# Mutating a minibinder against a bacterial aldolase

The target is 2,4-dihydroxyhept-2-ene-1,7-dioic acid aldolase from Pseudomonadales.

Target sequence: MRPRRKPVQPRARRCASKEASLKASPEHGSEFLTLAANTTVVTENPSRLINRLCKHWGHKFPVRHDEREGEIQLGIGHCRLAVVEAGLEVSVAGESAEQLQQLQQVVADHLKRMASDEILDFSWRP

Starting 65-residue minibinder: PPPFGFSPATQALLARLERRYLSPDAPEYPRRQYALRAFLVMVADIDREDRAEEEEEERRRGRGQ

This is the structural model for those sequences.
């Protein structure tokens, strides 16, 4: 039983390894490598924008979404969208300022195109 | 439909970026440059595919319908 000696008791700790996996997954970039920006976008159709953007990119990027929220893994970072009272909350996160800037621009440009006749205003803040 | 893979031109460009920036000894800065360039290339390919699909649908509706 090779692995056991030390780290041990890994069997009971298998449930804990699930938690450790979770900790490693969601946290490994958030403290030191992740920069974030957020904007609240006034829109009458936030659910439609979430659906359109997530379907547009879901062919090539990992996406999950429903009528109230969406999340897209874009390689250089991720984008989260959520319905809020004022419309749509958009959040992007990346590992560098350059990547974050590109996420901001690419996400905003796509949402503006998908909004058809609506004029969307983006005011990004940390 | 499950489109997967990028156009051949985009695949070739991604492969070229990979060779240039993702050597085993590459510093972290070239890896960030690869990721950024690859992201922009992929986004552009998806946009072109979507536009071509929209034009094809308009052609079917506007001319045949």
């Amino acid at each position: 039983m090779r692995p056991r000696r030390k780290p041990v008791q890994p069997r009971a700790r298998r449930c804990a390894s699930k938690e450790a996996s979770l900790k490693a997954s969601p946290e490994h970039g958030s403290e030191f490598l992740t920069l974030a920006a957020n904007t609240t976008v006034v829109t009458e159709n936030p659910s439609r924008l979430i659906n359109r953007l997530c379907k547009h990119w879901g062919h090539k990027f990992p996406v999950r979404h429903d009528e109230r929220e969406g999340e897209i893994q874009l390689g250089i970072g991720h984008c989260r969208l959520a319905v809020v009272e004022a419309g749509l909350e958009v959040s992007v996160a990346g590992e560098s300022a350059e990547q974050l800037q590109q996420l901001q621009q690419v996400v905003a440009d796509h949402l503006k195109r998908m909004a058809s006749d609506e004029i969307l205003d983006f005011s990004w803040r940390p | 439909p499950p489109p997967f893979g990028f156009s051949p031109a985009t695949q070739a460009l991604l492969a070229r970026l990979e060779r240039r920036y993702l050597s085993p000894d590459a510093p972290e800065y070239p890896r960030r440059q690869y990721a950024l360039r690859a992201f922009l290339v992929m986004v552009a390919d998806i946009d072109r595919e979507d536009r071509a699909e929209e034009e094809e649908e308009e052609r079917r509706r506007g001319r045949g319908q």

All structures and outcomes here are computed predictions, not laboratory measurements.

## Design 1: F4K/D50A

The binder's loop residue F4 grazes target K60, while D50, on its second helix, rests against target H56 and hydrogen-bonds to it. If F4K/D50A is engineered into this binder, the target is predicted to find it a far looser partner.

No reliable binding pose emerges, and the two mutations' effects cannot be separated. The starting sequence remains the working design.

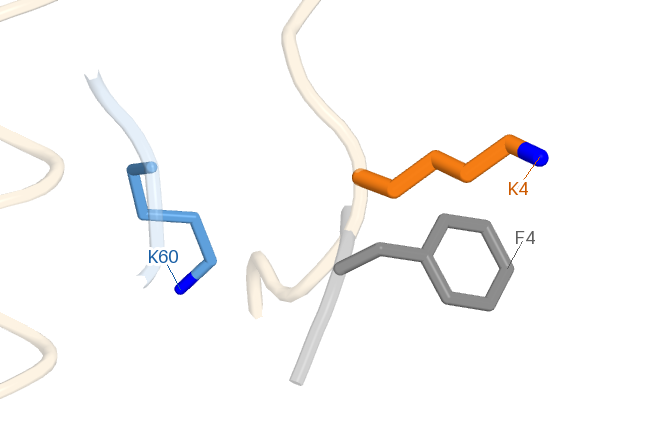
F4K overlaid on the earlier pose, with the old side chain gray, the new one orange and target K60 blue. Throughout, dashed lines are the polar contacts of just the one model drawn; the description keeps to bonds found in a majority of the models.

## Design 2: L36F/F39N/E49D

Along helix 2, L36 touches target E98 and Q102, F39 nestles among target F61, L74, I76 and V106, and E49 forms a salt bridge with target K60. Grafting L36F/F39N/E49D onto the working design greatly loosens its predicted grip.

The binder cannot be placed with confidence, and the mutations are dropped. Polar asparagine probably suits the greasy patch around F39 poorly, though the other changes may contribute.

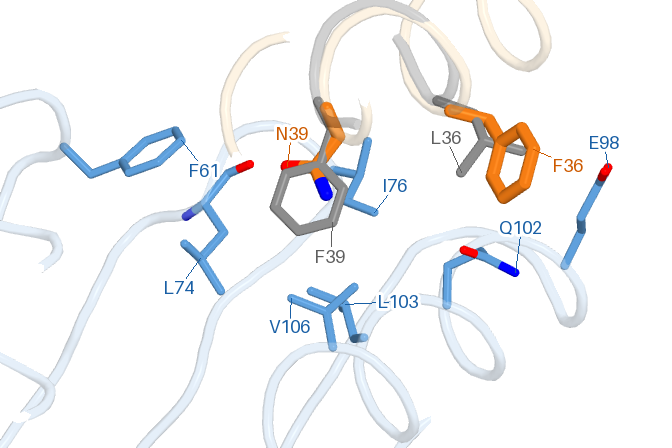
F39N and L36F overlaid on the earlier pose, near target F61, I76, Q102 and V106.

## Design 3: F6I/L36N

Loop residue F6 lies against target K60, and L36 against target E98 and Q102. The prediction for F6I/L36N is impaired binding, so neither mutation is kept.

I6 still meets K60, while N36 keeps Q102 and adds a hydrogen bond to target Q99. That bond apparently fails to repay the nonpolar surface given up at the two positions.

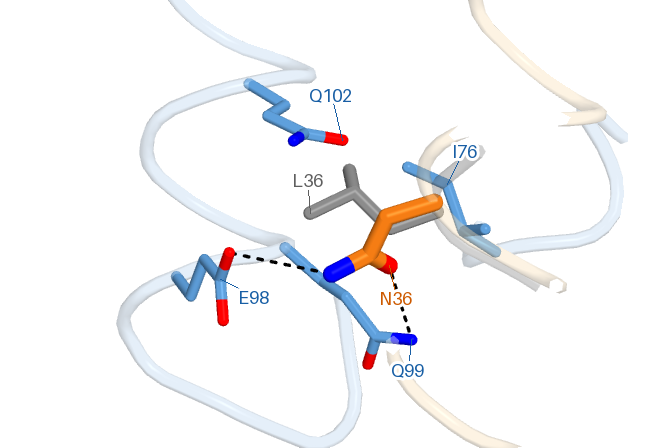
L36N with target I76, E98, Q99 and Q102.

## Design 4: P3F/Q33Y

P3, in the opening loop, brushes target K60, and Q33 on helix 2 just reaches target E98. Set against the working design, P3F/Q33Y is predicted to be a much weaker binder.

It has no dependable pose and is discarded. The faint original contacts do not explain so large a loss.

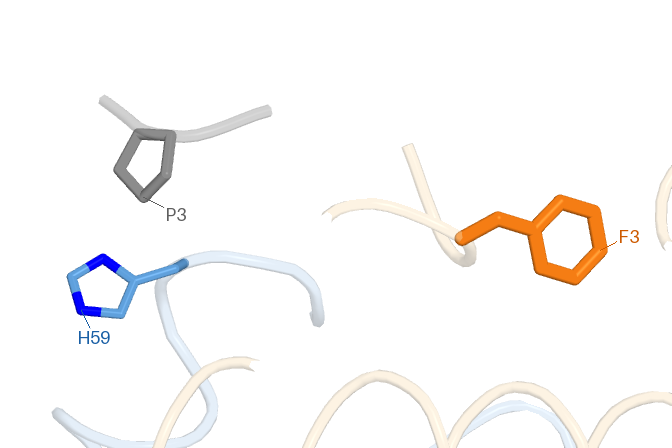
P3F overlaid on the earlier pose, beside target H59.

## Design 5: F39R/D45E

F39 occupies the target's hydrophobic patch, while D45, further along helix 2, skims target K60. For F39R/D45E, predicted affinity falls steeply, and the working design stands.

The bound arrangement is uncertain. D45E is chemically mild, so the likelier culprit is arginine, whose charge would be costly to bury among nonpolar side chains.

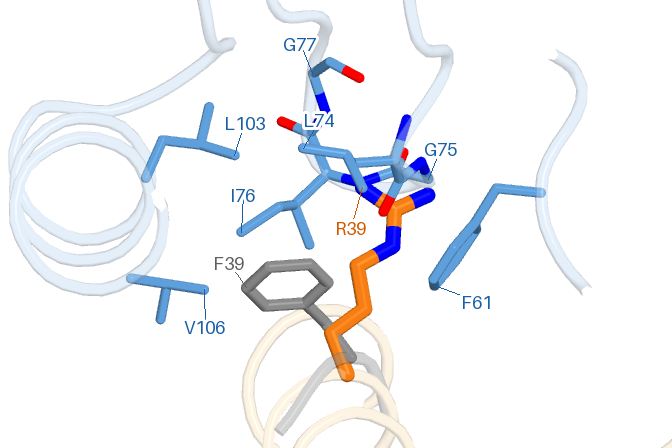
F39R overlaid on the earlier pose, among target F61, L74, I76, L103 and V106.

## Design 6: P3I/Q33R/E49Q

Binder residues P3 and Q33 make only glancing contacts, whereas E49 pairs with the positive charge of target K60. In the prediction, P3I/Q33R/E49Q seems strongly unfavorable to binding.

No convincing complex forms, and the set is left behind. Neutral glutamine cannot preserve the salt bridge, which may account for part of the loss.

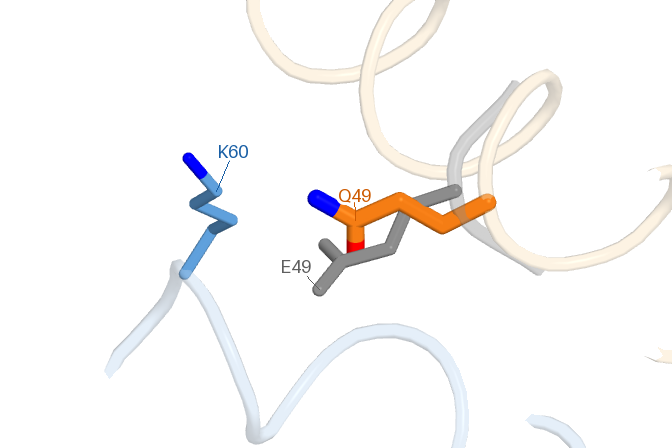
E49Q with target K60.

## Design 7: P3E/F4Q/I46W

P3 and F4 lightly touch target K60, while I46 on helix 2 fits among target H56, W57, K60 and F61. With P3E/F4Q/I46W built in, the target is expected to find this binder a much looser partner.

The variant lacks a trustworthy pose and is not retained. Tryptophan may be too large for the space isoleucine fills, although the loop also changes.

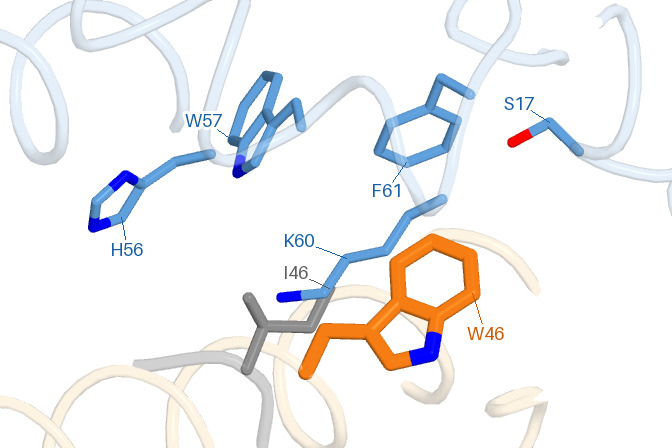
I46W with target H56, W57, K60 and F61.

## Design 8: P1E/D45E/D47G

P1 has no lasting target contact, and D45 very little. D47 on helix 2 hydrogen-bonds to target H56 and H110 and forms a salt bridge with target R113. Adding P1E/D45E/D47G sharply weakens the modelled grip, so the working design is unchanged.

No pose is well supported. Glycine removes D47's polar network and tends to destabilize helices, and either could matter here.

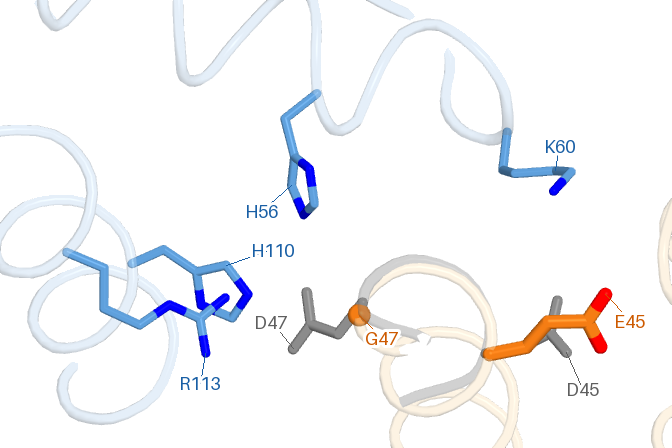
D47G and D45E overlaid on the earlier pose, with target H56, K60, H110 and R113.

## Design 9: F39S/L40E/D47E

F39 fills the hydrophobic patch, its neighbor L40 grazes target Q102 and V106, and D47 links target H56, H110 and R113. Modelling F39S/L40E/D47E gives impaired binding, and the mutations are set aside.

The binder shifts: S39 meets target Q99, neither new glutamate holds a contact, and I46 loses target H56 and W57. New contacts, including binder F6 with target F61, seem insufficient to replace the hydrophobic and polar anchors.

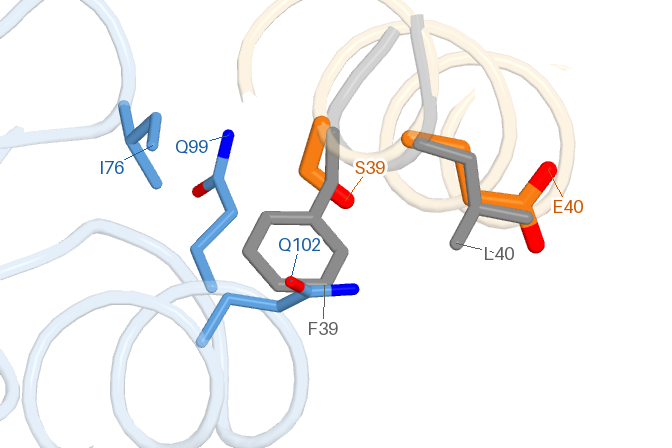
F39S and L40E near target I76, Q99 and Q102, with the old binder overlaid on the new pose.

## Design 10: P1S/F39W/E49W

P1 stays clear of the target, F39 sits in its nonpolar patch, and E49 pairs with target K60. Compared with the working design, P1S/F39W/E49W is computed to be a far weaker binder.

It finds no clear pose and is dropped. The patch may not accommodate a larger ring, but the lost salt bridge is another candidate.

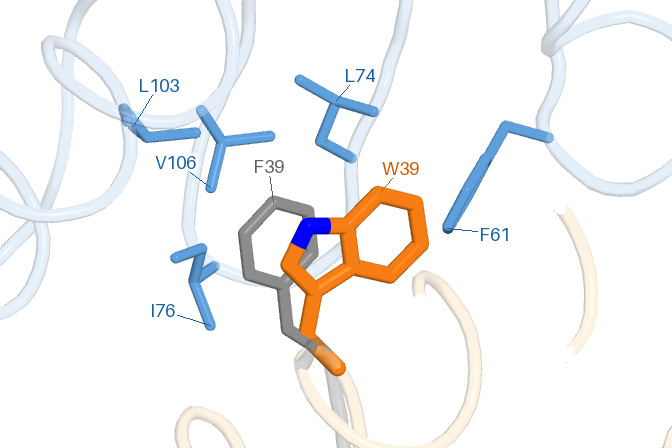
F39W overlaid on the earlier pose, among target F61, L74, I76, L103 and V106.

## Design 11: F4T/G5W/M42I

F4 brushes target K60, G5 makes a backbone hydrogen bond to it, and M42 on helix 2 leans on target F61. For F4T/G5W/M42I, predicted affinity falls, so nothing carries forward.

T4 loses contact, W5 keeps the backbone bond, and I42 touches both K60 and F61. The binder moves, however, and its I46 and D47 both let go of target H56, a plausible source of the decline.

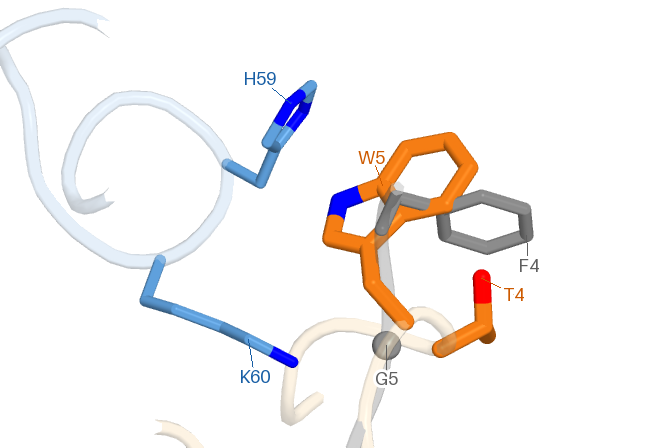
F4T and G5W near target H59 and K60, with the old binder overlaid on the new pose.

## Design 12: I46L/E49M

I46 sits among target H56, W57, K60 and F61, and E49 offsets that lysine's charge. Placed in the working design, I46L/E49M appears highly unfavorable to predicted binding and is not adopted.

There is no reliable pose to inspect. Methionine forfeits the salt bridge, and leucine's different branching may fit less well.

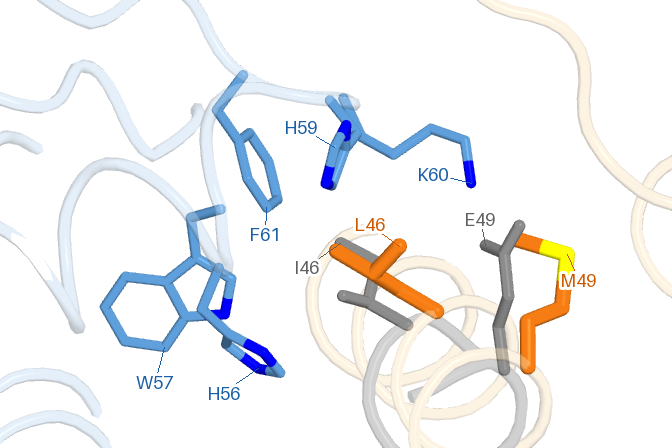
I46L and E49M overlaid on the earlier pose, with target H56, W57, K60 and F61.

## Design 13: F6Y/P27S

F6 rests on target K60, while P27, in the loop before helix 2, makes no persistent contact. If F6Y/P27S is introduced, the target is predicted to find the binder a tighter partner. This becomes the working design.

The pose adjusts, but Y6 still lies on K60 and S27 stays off the target. These contacts do not explain the gain or show which mutation supplies it.

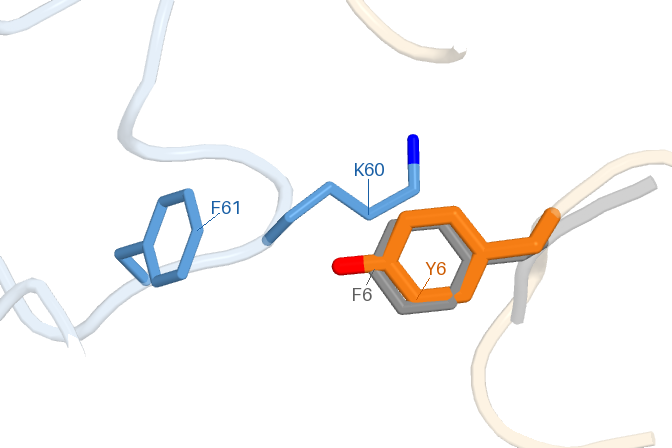
F6Y with target K60 and F61.

## Design 14: Q11M/D50I

Q11 on helix 1 lies outside the interface, and D50 hydrogen-bonds to target H56. Grafting Q11M/D50I onto the working design greatly loosens its computed grip, and both mutations are discarded.

M11 remains out of contact, while I50 presses against target H56 and R113. Despite a new salt bridge from binder E54 to R113, I46 loses H56, and D47 loses its bond to H56 and its packing against target H110. A bulky nonpolar residue at 50 may disturb that network.

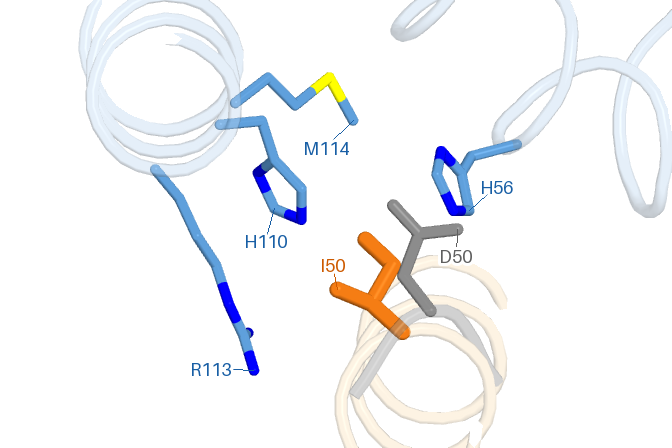
D50I near target H56, H110, R113 and M114, with the old binder overlaid on the new pose.

## Design 15: L40I/V43I

On helix 2, L40 now rests against target Q102, and V43 against target V106. The calculation for L40I/V43I indicates impaired binding, so the working design stays.

I40 keeps Q102, and I43 reaches target W57 and F61 as well as V106. Binder F39 loses F61 in the shifted pose, suggesting that the larger residue at 43 competes for the same surface.

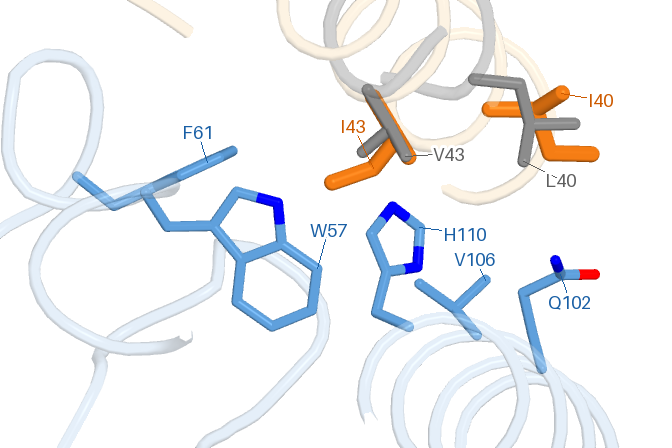
V43I and L40I with target W57, F61, Q102, V106 and H110.

## Design 16: R32N/L36S

Early in helix 2, R32 skims target E95, S96 and Q99, and L36 touches target Q102. Set against the working design, R32N/L36S is a much weaker binder in the prediction and is not kept.

The binder repositions, with a backbone hydrogen bond between N32 and Q99 and a hydrogen bond from S36 to Q102. As with L36N, polar bonds seem a poor trade for leucine's packing, perhaps because water competes for them. Losing arginine near the target's glutamates may also hurt.

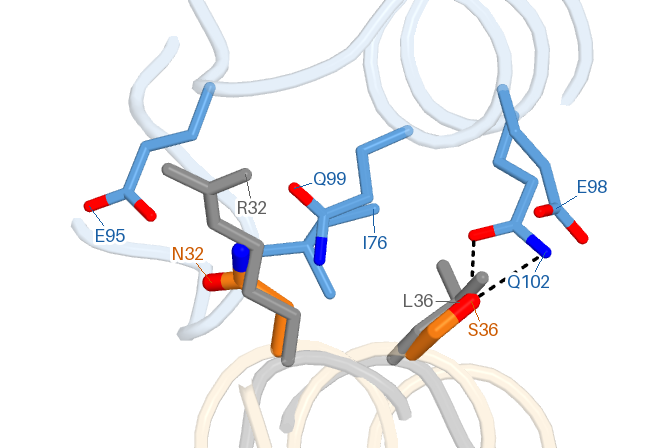
L36S and R32N near target E95, E98, Q99 and Q102, with the old binder overlaid on the new pose.

## Design 17: F4E/Y6F/V41A

F4 grazes target K60, Y6 lies against it, and V41 on helix 2 has no regular target partner. F4E/Y6F/V41A seems roughly inconsequential for predicted binding, and the working design is retained.

E4 and A41 make no stable contacts, and F6 keeps K60. In the adjusted pose, binder G5 gains a backbone bond to K60 and F39 reaches target L103. The tyrosine hydroxyl looks dispensable, at least in this combination.

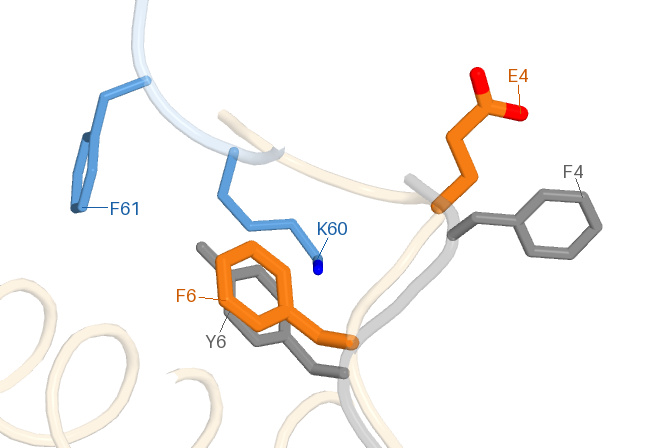
F4E and Y6F with target K60 and F61.

## Design 18: F39Y/V43S

F39 contacts target F61, L74, I76 and V106, sharing the last with binder V43. For F39Y/V43S, expected affinity drops sharply, and the pair is abandoned.

No credible pose results. Both mutations bring hydroxyl groups to a nonpolar surface, where they would probably shed water without finding good hydrogen-bond partners.

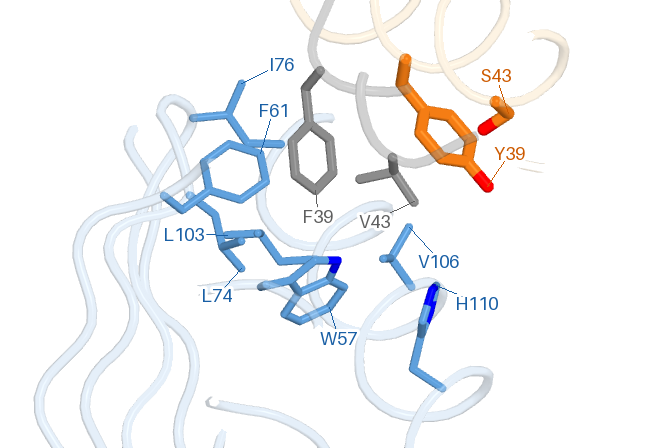
F39Y and V43S overlaid on the earlier pose, with target W57, F61, L74, I76 and V106.

## Design 19: Y29E/P30A/D50A

Y29 and P30, near the start of helix 2, have no sustained target contact, while D50 bonds to target H56. Y29E/P30A/D50A is predicted to give the target a tighter partner, and all three mutations are kept.

The pose shifts and F39 gains target L103. A50 only brushes H56, and E29 approaches the like-charged target E98, so the mutated residues' contacts do not explain the improvement. Alanine's preference for helices might help. D50A also appears in the much poorer Design 1, suggesting that the accompanying changes matter.

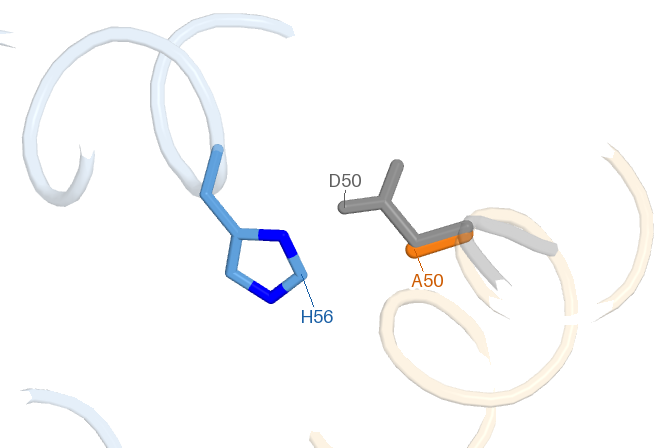
D50A with target H56.

## The design carrying F6Y/P27S/Y29E/P30A/D50A

Design 19 is the best overall, with a confidently modelled interface and far better predicted binding than the start.

Final sequence: PPPFGYSPATQALLARLERRYLSPDASEEARRQYALRAFLVMVADIDREARAEEEEEERRRGRGQ

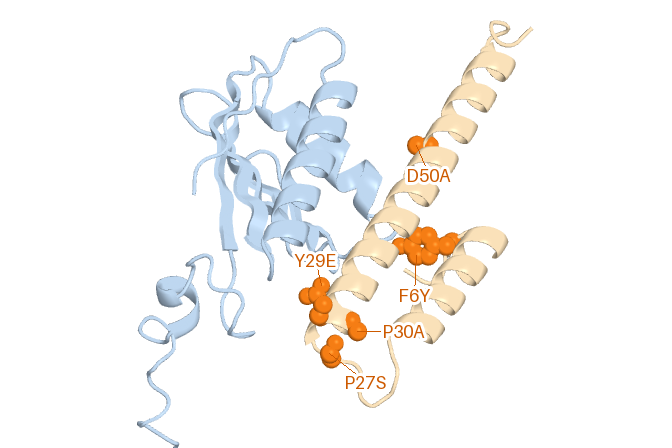
The final complex, with the target pale blue, the binder pale orange and side chains that differ from the start as orange spheres.

## What this target wants from a binder

The predictions favor a helix with a closely fitted hydrophobic face. Binder F39 covers target F61, L74, I76, L103 and V106, flanked by L36, L40, M42 and a compact V43. I46 fits among target H56, W57, K60 and F61.

Around that core, they favor aspartate at 47 for target H56, H110 and R113, and both glutamate at 49 and an aromatic ring at 6 for target K60. Position 50 can give up its hydrogen bond: alanine is tolerated in the final setting, whereas the isoleucine design fares badly.

The changes to avoid appear to be polar or larger residues at 39, small polar residues at 36, reshaping at 43 or 46, and replacing D47 or E49. These are inferences, since no mutation is tested alone. Both predicted gains leave those central residues intact and alter only positions at or beyond the edge of the interface.